# Nanobody substitutions against a Sulfurospirillum DUF493 protein

The nanobody covers a surface of the target where β-strands, a helix and the N-terminal loop come together. Aromatic and aliphatic side chains lie along the strands, with charged residues on the neighboring helix. The target is a DUF493 domain-containing protein from an unclassified Sulfurospirillum, and the sequence shown may be one domain of it.

Target sequence: MAISQELKLDYPCRWQYKAIVESGVDVHSLVVAILDEREFSLRPSKNSAQGKYESHTITVLVHSDDDRKTIFETLKKEEKIKFVL

Starting nanobody: QVQLQESGGGLVQAGGSLRLSCVASGRTISDDAMVWFRQAPGKERKFVAAIQDEKTLYAESVKGRFTISRDNAKNTVHLQMNSLKPEDTAVYYCHSVNHYVASEYWGKGTQVTVSS

A model of the two together, with the target as the first chain:
């Protein structure tokens, strides 16, 4: 019988999403619009090998499994975010 | 318990081809974002290619030469590397991420060496 594969996290916790965008995209403004009043930190990656793309690490305090998944889905829906890792 | 195992690396002459495989055990990776990274000696780990669902993304240095693909029946991700150059010499790492189940795993890497 299959069992749940989901890892159990102790909430609240800091969770990271890596957003890959085309160079020149104002990621900070996108993330502010998505996260609204939520505190986050944003750090550009040192990944210059992509040239056309930039990677940005978004660290945010998440409060539950649903919160973590909702943030992921919202980031993934953003047209200017090509991949969320 | 969860493991990603890379294979298919080796020594190849410039212009040649290699096919890397990353086989997962302990979980099904069909819904994961799967990524290949590479790390040359003394350098930072760099993005190579990613696949999530049917969407792919490639580093500019490999676009048109490398192809990432997924075989869900074998719980495997591949990296087909064509027209290899000495600059492609690196340890290649497989990485899986799934935010729905809070999973993140790295393989141990496979060495690719391209001789001139």
């Amino acid at each position: 019988m299959a069992i749940s594969q989901e890892l159990k996290l102790d909430y609240p916790c800091r969770w990271q999403y890596k957003a890959i965008v085309e160079s020149g995209v104002d990621v900070h403004s996108l993330v502010v619009a998505i996260l609204d009043e939520r505190e986050f930190s944003l750090r550009p990656s040192k990944n210059s090998a992509q040239g056309k793309y930039e990677s940005h690490t978004i660290t945010v305090l998440v409060h539950s499994d649903d919160d973590r998944k909702t943030i992921f889905e919202t980031l993934k829906k953003e047209e200017k975010i090509k991949f969320v890792l | 318990q969860v493991q990603l195992q890379e294979s298919g690396g080796g020594l190849v002459q410039a212009g040649g081809s290699l096919r890397l495989s990353c086989v997962a055990s302990g979980r099904t990776i069909s819904d994961d974002a799967m990524v290949w990274f590479r790390q040359a000696p003394g350098k930072e780990r760099k993005f190579v290619a990613a696949i999530q669902d049917e969407k792919t993304l490639y580093a500019e240095s490999v676009k048109g030469r490398f192809t990432i693909s997924r075989d869900n029946a074998k719980n495997t991700v591949h990296l087909q590397m064509n027209s290899l150059k000495p600059e492609d010499t690196a340890v290649y790492y497989c990485h899986s991420v799934n935010h729905y189940v809070a999973s993140e795993y790295w393989g141990k890497g496979t060495q690719v060496t391209v001789s001139s």

Numbering runs sequentially along each chain and follows no antibody scheme. All structures and binding effects described here are computational predictions, not measurements.

Initially, the nanobody's CDR2 loop gathers around target Phe83, while CDR3 reaches target Trp15, Leu85, the helix bearing Phe72 and the N-terminal loop. Each candidate is built from the best design so far, called the reference, and compared with it.

## K55R/V97Y/Y100L/V101T

K55R/V97Y/Y100L/V101T is expected to reduce affinity. In the reference, binder Val97 rests on target Leu85, and binder Tyr100 lies along the helix, hydrogen-bonding to target Glu73. Leucine cannot form that side-chain bond, and tyrosine adds bulk at 97. The candidate has no reliable pose, however, so its contacts are unknown.

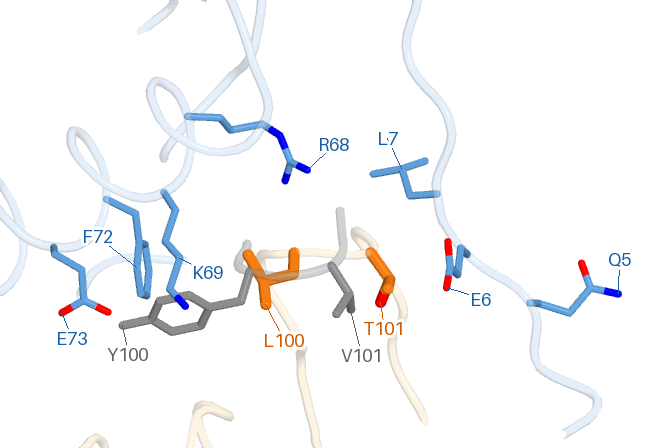
Y100L and V101T near target Glu6, Leu7, Phe72 and Glu73, with old side chains gray, new ones orange and target residues blue. In every panel, a dashed line is a polar contact in that particular model; some don't hold up in repeat predictions, and the text doesn't count them.

## A50Q/Y100F/Y105W

A50Q/Y100F/Y105W is predicted to destabilize the complex greatly. Binder Ala50, which touches target Phe83, becomes larger and polar, and position 100 loses the hydroxyl suited to target Glu73. Binder Tyr105 has no steady contact to lose. With the new binding geometry uncertain, no single cause can be assigned.

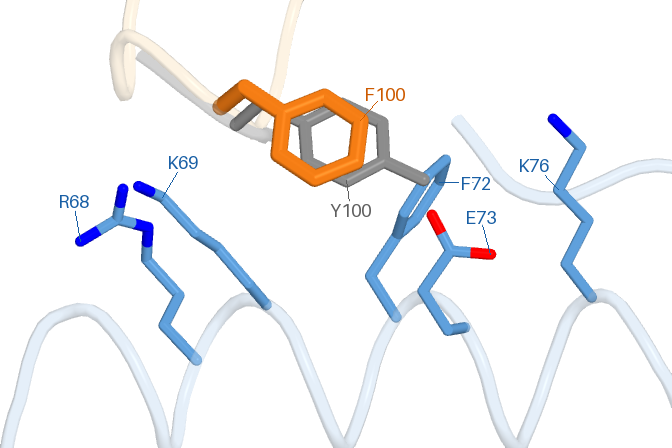
Y100F beside target Lys69, Phe72 and Glu73.

## Q52I/K55R/H99Q/V101T

By the score, Q52I/K55R/H99Q/V101T is far inferior, and it yields no dependable pose. Binder Gln52 and Lys55 normally flank target Phe83. Binder His99 packs among target Trp15, Tyr17, Phe72 and Leu85, hydrogen-bonding to Trp15 and the Leu85 backbone. Flexible glutamine may fit there poorly, though the accompanying substitutions could equally be responsible.

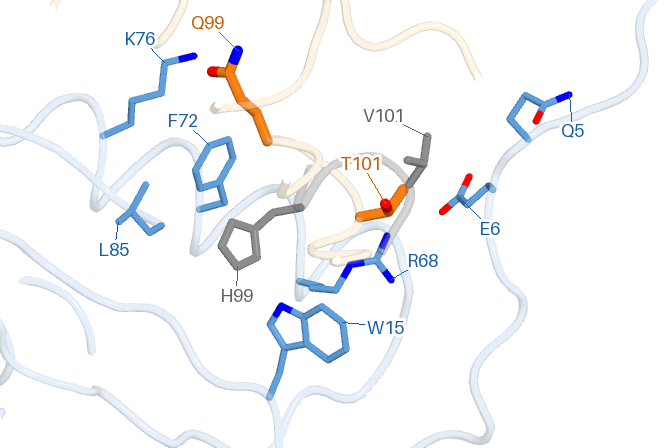
H99Q and V101T laid onto the reference pose, near target Glu6, Trp15, Phe72 and Leu85.

## H99Y

H99Y alone is expected to lower affinity. Tyrosine remains aromatic, but it is longer than histidine and lacks the ring nitrogens available for bonding to target Trp15 and Leu85. No convincing pose emerges, so a mismatch in size and hydrogen bonding is only an inference.

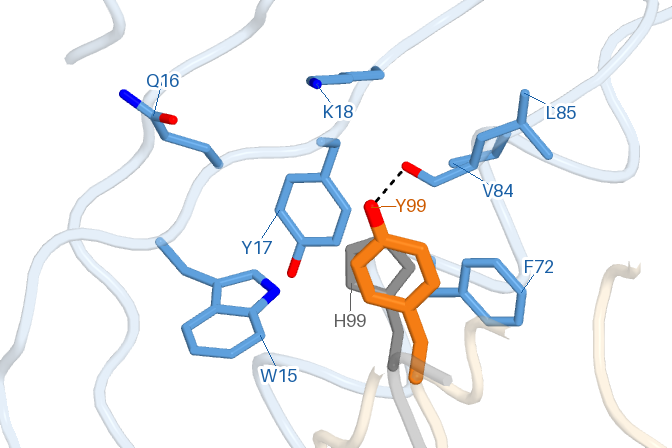
H99Y among target Trp15, Tyr17, Phe72 and Leu85.

## Q52W/K55R/Y100L

A large destabilization is predicted for Q52W/K55R/Y100L. It puts a bulky indole at a binder position touching target Phe83 and removes the ring lying against target Lys69 and Phe72. Either might disturb the fit, but the complex is too poorly defined to tell.

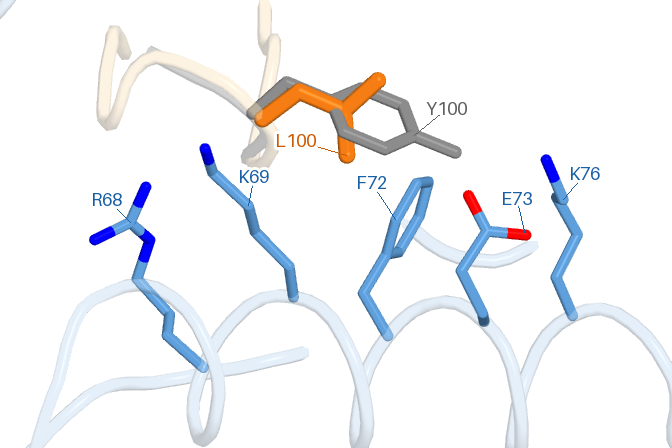
Y100L beside target Lys69, Phe72 and Glu73.

## K55Y/T56D/H99Y

K55Y/T56D/H99Y proves far inferior by the score, with no credible pose. Besides repeating the unfavorable H99Y, it replaces binder Lys55, which hydrogen-bonds to the backbone of target Lys82. It also introduces a charge at binder position 56, on the fringe of hydrophobic target Phe83.

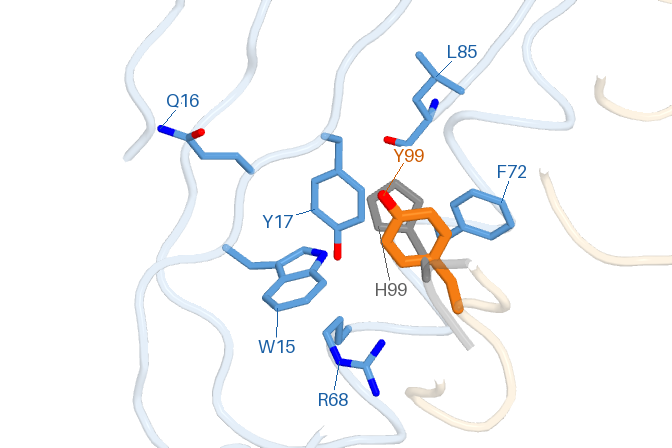
H99Y near target Trp15, Tyr17, Arg68 and Phe72.

## H99N

H99N is expected to enhance affinity and becomes the reference. Binder Asn99 retains histidine's packing and its bonds to target Trp15 and the Leu85 backbone. It adds a bond to the backbone of target Gln16, while the backbone bond to target Arg68 at this position disappears. A compact amide appears to suit this partly polar pocket.

The pose also shifts. Binder Asp53 forms a salt bridge with target Lys76, and binder Gln52 packs against that lysine and bonds to the target Val84 backbone. Binder Val35 loosens from target Leu85, and binder Lys55 leaves target Lys82 and Phe83. The benefit may thus arise partly away from the substitution.

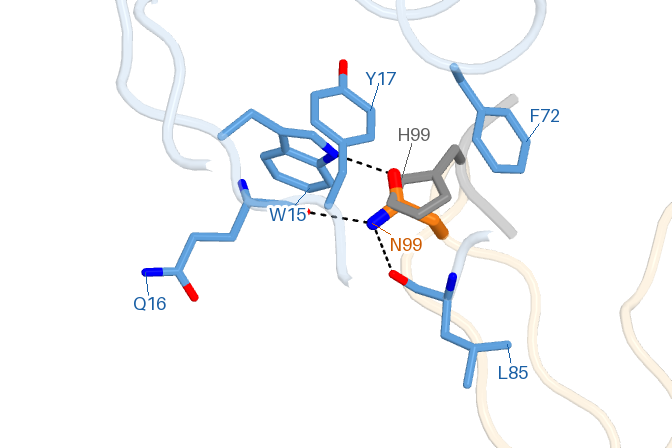
H99N among target Trp15, Gln16, Tyr17, Phe72 and Leu85.

## Y100R

On the Asn99 reference, Y100R is predicted to destabilize the complex strongly. Binder Tyr100 here packs against target Arg68, Lys69 and Phe72. Arginine removes the ring and brings a positive charge near basic residues, which may be costly in this particular arrangement. No trustworthy pose is available to test that reading.

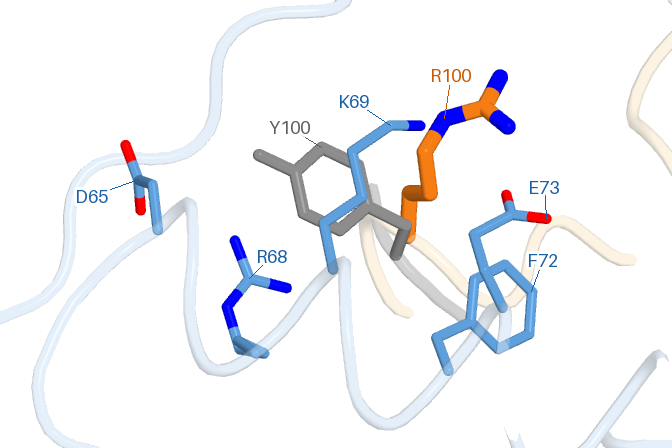
Y100R laid onto the reference pose, near target Arg68, Lys69, Phe72 and Glu73.

## D53L

D53L is expected to reduce affinity sharply and leaves the pose unresolved. Leucine cannot replace the salt bridge from binder Asp53 to target Lys76. Because this substitution stands alone, it suggests that the charge pair matters.

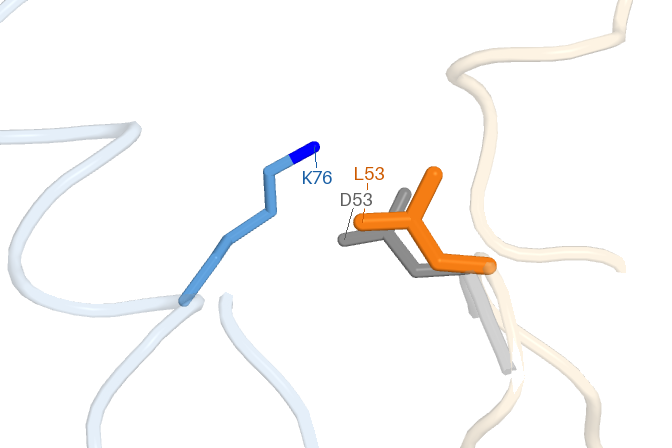
D53L laid onto the reference pose, beside target Lys76.

## V97I/N99H/Y100R

V97I/N99H/Y100R is superior by the score and is carried forward. Binder Ile97 keeps the contact with target Leu85, and His99 recovers its original bonds. Binder Arg100 packs on target Phe72 and forms a salt bridge with Glu73, despite the nearby positive charge of Lys76.

As the pose shifts, binder Lys55 returns to target Phe83 and binder Val101 pairs its backbone with target Leu7. Binder Ala50 slips off target Phe83, and binder Gln52 and Lys55 withdraw from target Lys76. Y100R, unfavorable alone, is therefore acceptable alongside Ile97 and His99: a side chain's value depends on its neighbors.

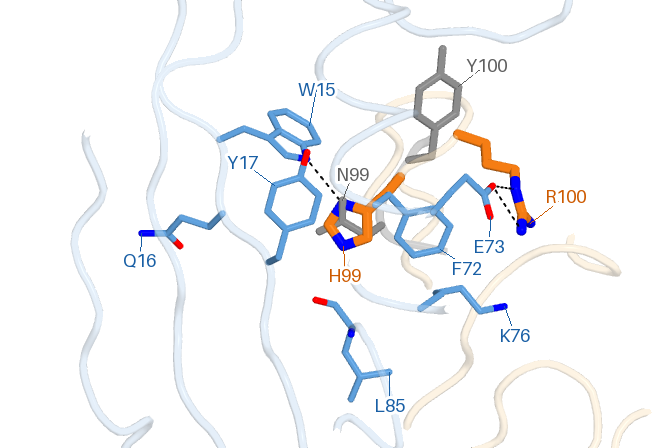
N99H and Y100R near target Trp15, Phe72, Glu73, Lys76 and Leu85.

## L57Y

L57Y is predicted to destabilize the complex. Binder Leu57 packs against target Gln50, Tyr53 and Phe83, and tyrosine keeps the aromatic partners while exchanging Gln50 for Ile20. These similar contacts do not explain the decline, although leucine's smaller shape may fit better.

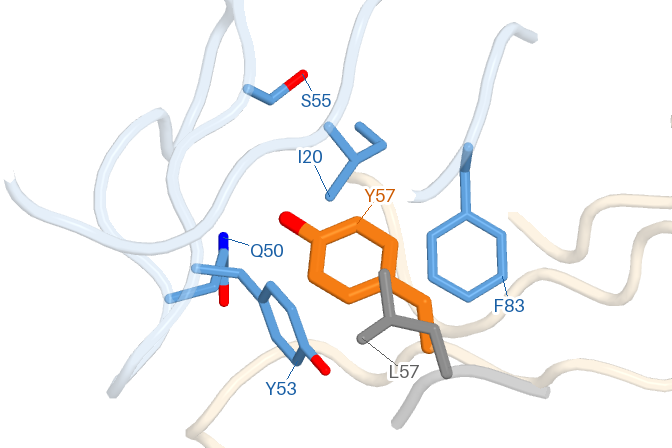
L57Y beside target Ile20, Gln50, Tyr53 and Phe83.

## G26N/V35D/Y58S/R100S

A large loss of affinity is expected from G26N/V35D/Y58S/R100S. Binder Ser100 preserves the backbone bond to target Arg68 but gives up the Phe72 packing and Glu73 salt bridge. Binder Asp35 places a charge at the edge of target Leu85, while positions 26 and 58 remain peripheral. A new backbone bond from binder Arg45 to target Asn47 evidently does not compensate.

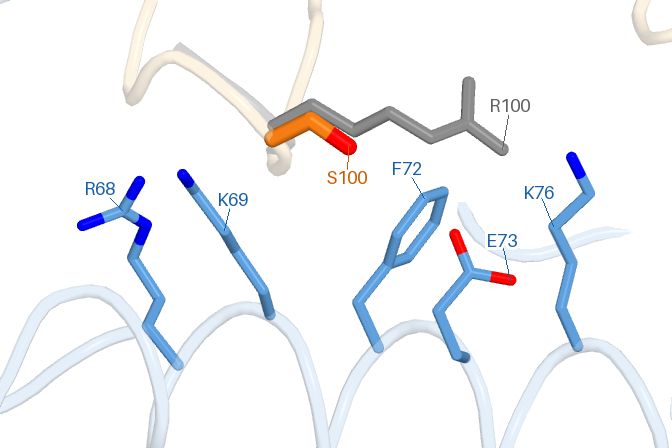
R100S beside target Arg68, Phe72 and Glu73.

## G26S/Y58H/I97F/V101Y

The score places G26S/Y58H/I97F/V101Y far below the reference. Binder Phe97 reaches target Trp15 as well as Leu85, but binder Tyr101 loses the backbone pairing with target Leu7 and only grazes Glu6 and Arg68. Binder Ser26 and His58 make no lasting contact. Loosening of the target's N-terminal loop may outweigh the added packing.

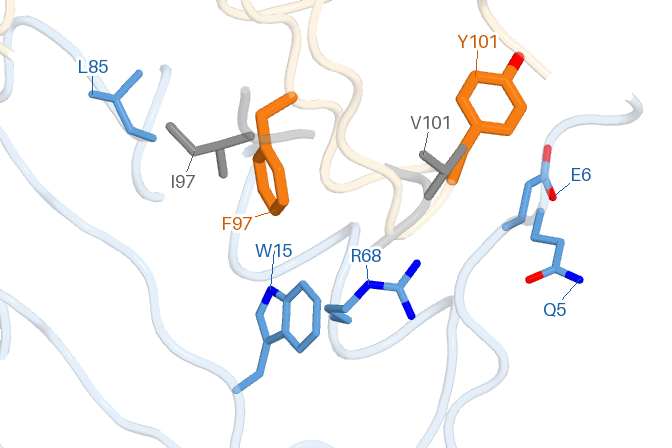
V101Y and I97F near target Glu6, Trp15, Arg68 and Leu85.

## I97R/H99Y/R100L/V101T

I97R/H99Y/R100L/V101T is predicted to be strongly destabilizing, and the pose moves. Binder Arg97 still touches target Leu85. Binder Tyr99 packs only on target Phe72 and Leu85, without any of histidine's hydrogen bonds, consistent with the earlier H99Y result. Binder Leu100 forfeits the salt bridge to target Glu73, and Thr101 loses the pairing with target Leu7. Several polar anchors disappear together.

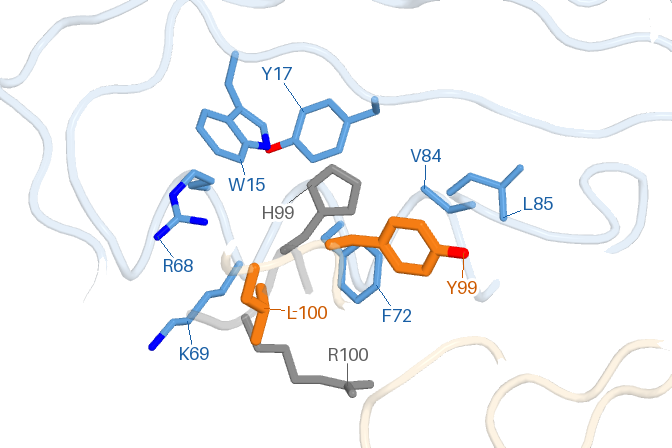
H99Y and R100L near target Trp15, Tyr17, Arg68, Phe72 and Leu85.

## K55R/Y58L/V101R/E104Q

K55R/Y58L/V101R/E104Q is predicted to stabilize the complex and becomes the reference. Binder Arg55 keeps lysine's contacts with target Phe83 and the Lys82 backbone, and now packs against Lys82 despite their like charges. Binder Leu58 has no steady partner.

Binder Arg101 barely meets the target, but backbone pairing with target Leu7 passes to binder Ala102. Binder Ser103 gains packing on target Glu6, and Gln104 pairs its backbone with target Gln5. This longer alignment of CDR3 with the N-terminal loop plausibly explains the gain, although no substitution is isolated.

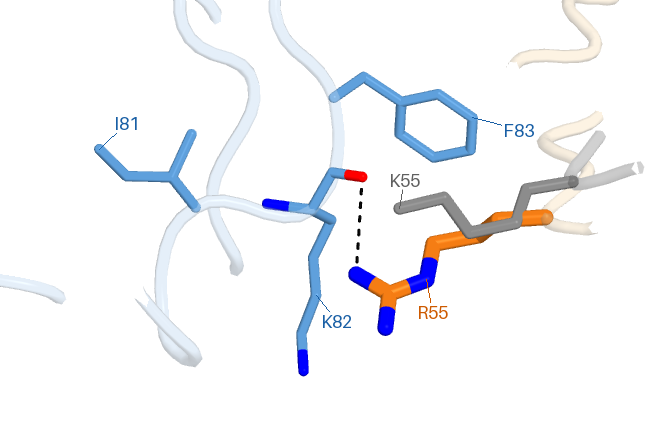
K55R beside target Ile81, Lys82 and Phe83.

## Q52Y/L57R/S103T/Y105K

Affinity is expected to fall steeply with Q52Y/L57R/S103T/Y105K, for which no pose is reliable. Binder Gln52 loses the amide suited to the target Val84 backbone, and position 57 acquires a charge amid target Ile20, Tyr53 and Phe83. Binder Ser103 and Tyr105, which line target Ser4 through Glu6, change too, so the cause remains open.

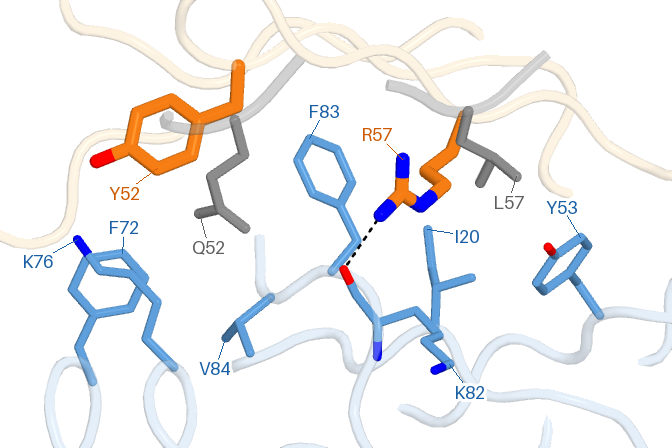
Q52Y and L57R near target Ile20, Tyr53, Phe83 and Val84.

## L57E/H99V/R101Q/S103R

L57E/H99V/R101Q/S103R is markedly inferior by the score, and its placement on the target is uncertain. Glutamate at binder position 57 would face a largely hydrophobic patch, and valine at 99 has no polar group for target Trp15. Either could outweigh any attraction between binder Arg103 and target Glu6.

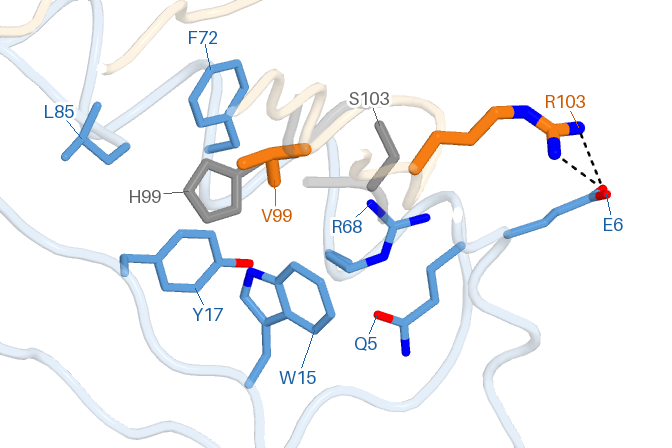
H99V and S103R near target Glu6, Trp15, Tyr17 and Phe72.

## L57W/H99G/Y105N

Severe destabilization is predicted for L57W/H99G/Y105N. Glycine would empty the pocket that binder His99 fills, tryptophan may crowd the Leu57 site, and asparagine offers less surface to target Ser4 and Gln5. Without a dependable pose, these remain chemical inferences.

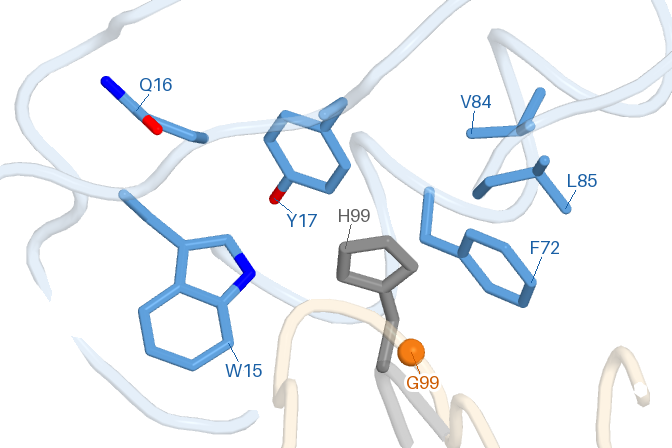
H99G laid onto the reference pose, among target Trp15, Tyr17, Phe72 and Leu85.

## L58Y/R101T/A102G

L58Y/R101T/A102G is expected to reduce affinity greatly and gives no well-defined complex. Binder Leu58 and Arg101 make little contact, whereas Ala102 packs on target Leu9 and Trp15. Glycine removes that methyl group and may loosen the backbone paired with target Leu7, though its effect is not tested separately.

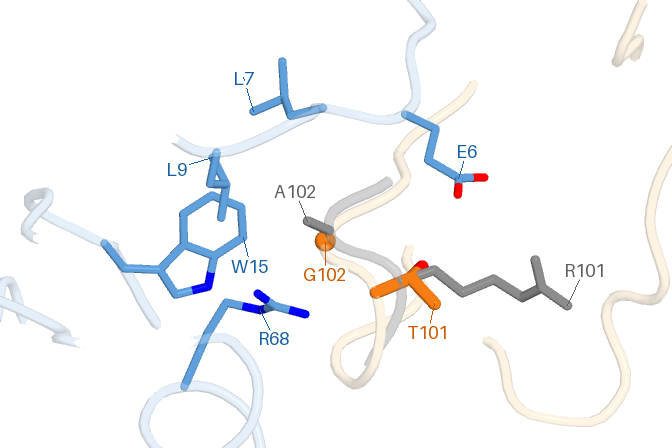
A102G and R101T laid onto the reference pose, near target Leu7, Leu9 and Trp15.

## The resulting design and what the target favors

The best design carries K55R/Y58L/V97I/Y100R/V101R/E104Q. It is far superior to the start by the score, and its interface is predicted with confidence.

Final nanobody: QVQLQESGGGLVQAGGSLRLSCVASGRTISDDAMVWFRQAPGKERKFVAAIQDERTLLAESVKGRFTISRDNAKNTVHLQMNSLKPEDTAVYYCHSINHRRASQYWGKGTQVTVSS

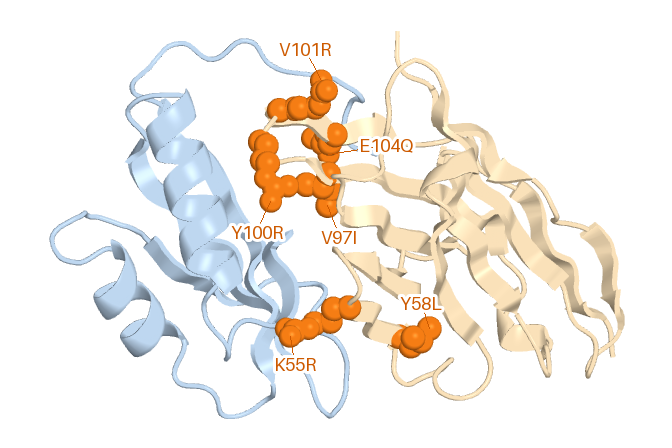
The final complex, with the target pale blue, the binder pale orange and side chains that differ from the start as orange spheres.

In CDR3, the predictions favor a compact hydrogen-bonding side chain, histidine or asparagine, at binder position 99, among target Trp15, Tyr17, Phe72 and Leu85. Alongside His99, they favor aliphatic Ile97 on target Leu85 and Arg100 bridging to target Glu73. Binder residues 102 to 106 follow the target's N-terminal loop, with backbone pairing at Ala102 and Gln104 and the alanine methyl against target Leu9 and Trp15.

In CDR2, the favored arrangement surrounds target Phe83 with binder Gln52, a long basic residue at 55 and leucine at 57. The first two also bond to the target's backbone, while acidic binder Asp53 pairs with target Lys76.

Single substitutions argue against tyrosine at binder position 57 or 99 and, in the Asn99 design, against leucine at 53 or arginine at 100. Combined substitutions suggest, less firmly, avoiding charge at 57, loss of the polar side chain at 99 and glycine at 102. Overall, the predictions favor closely fitting side chains that pack while preserving hydrogen bonds and salt bridges.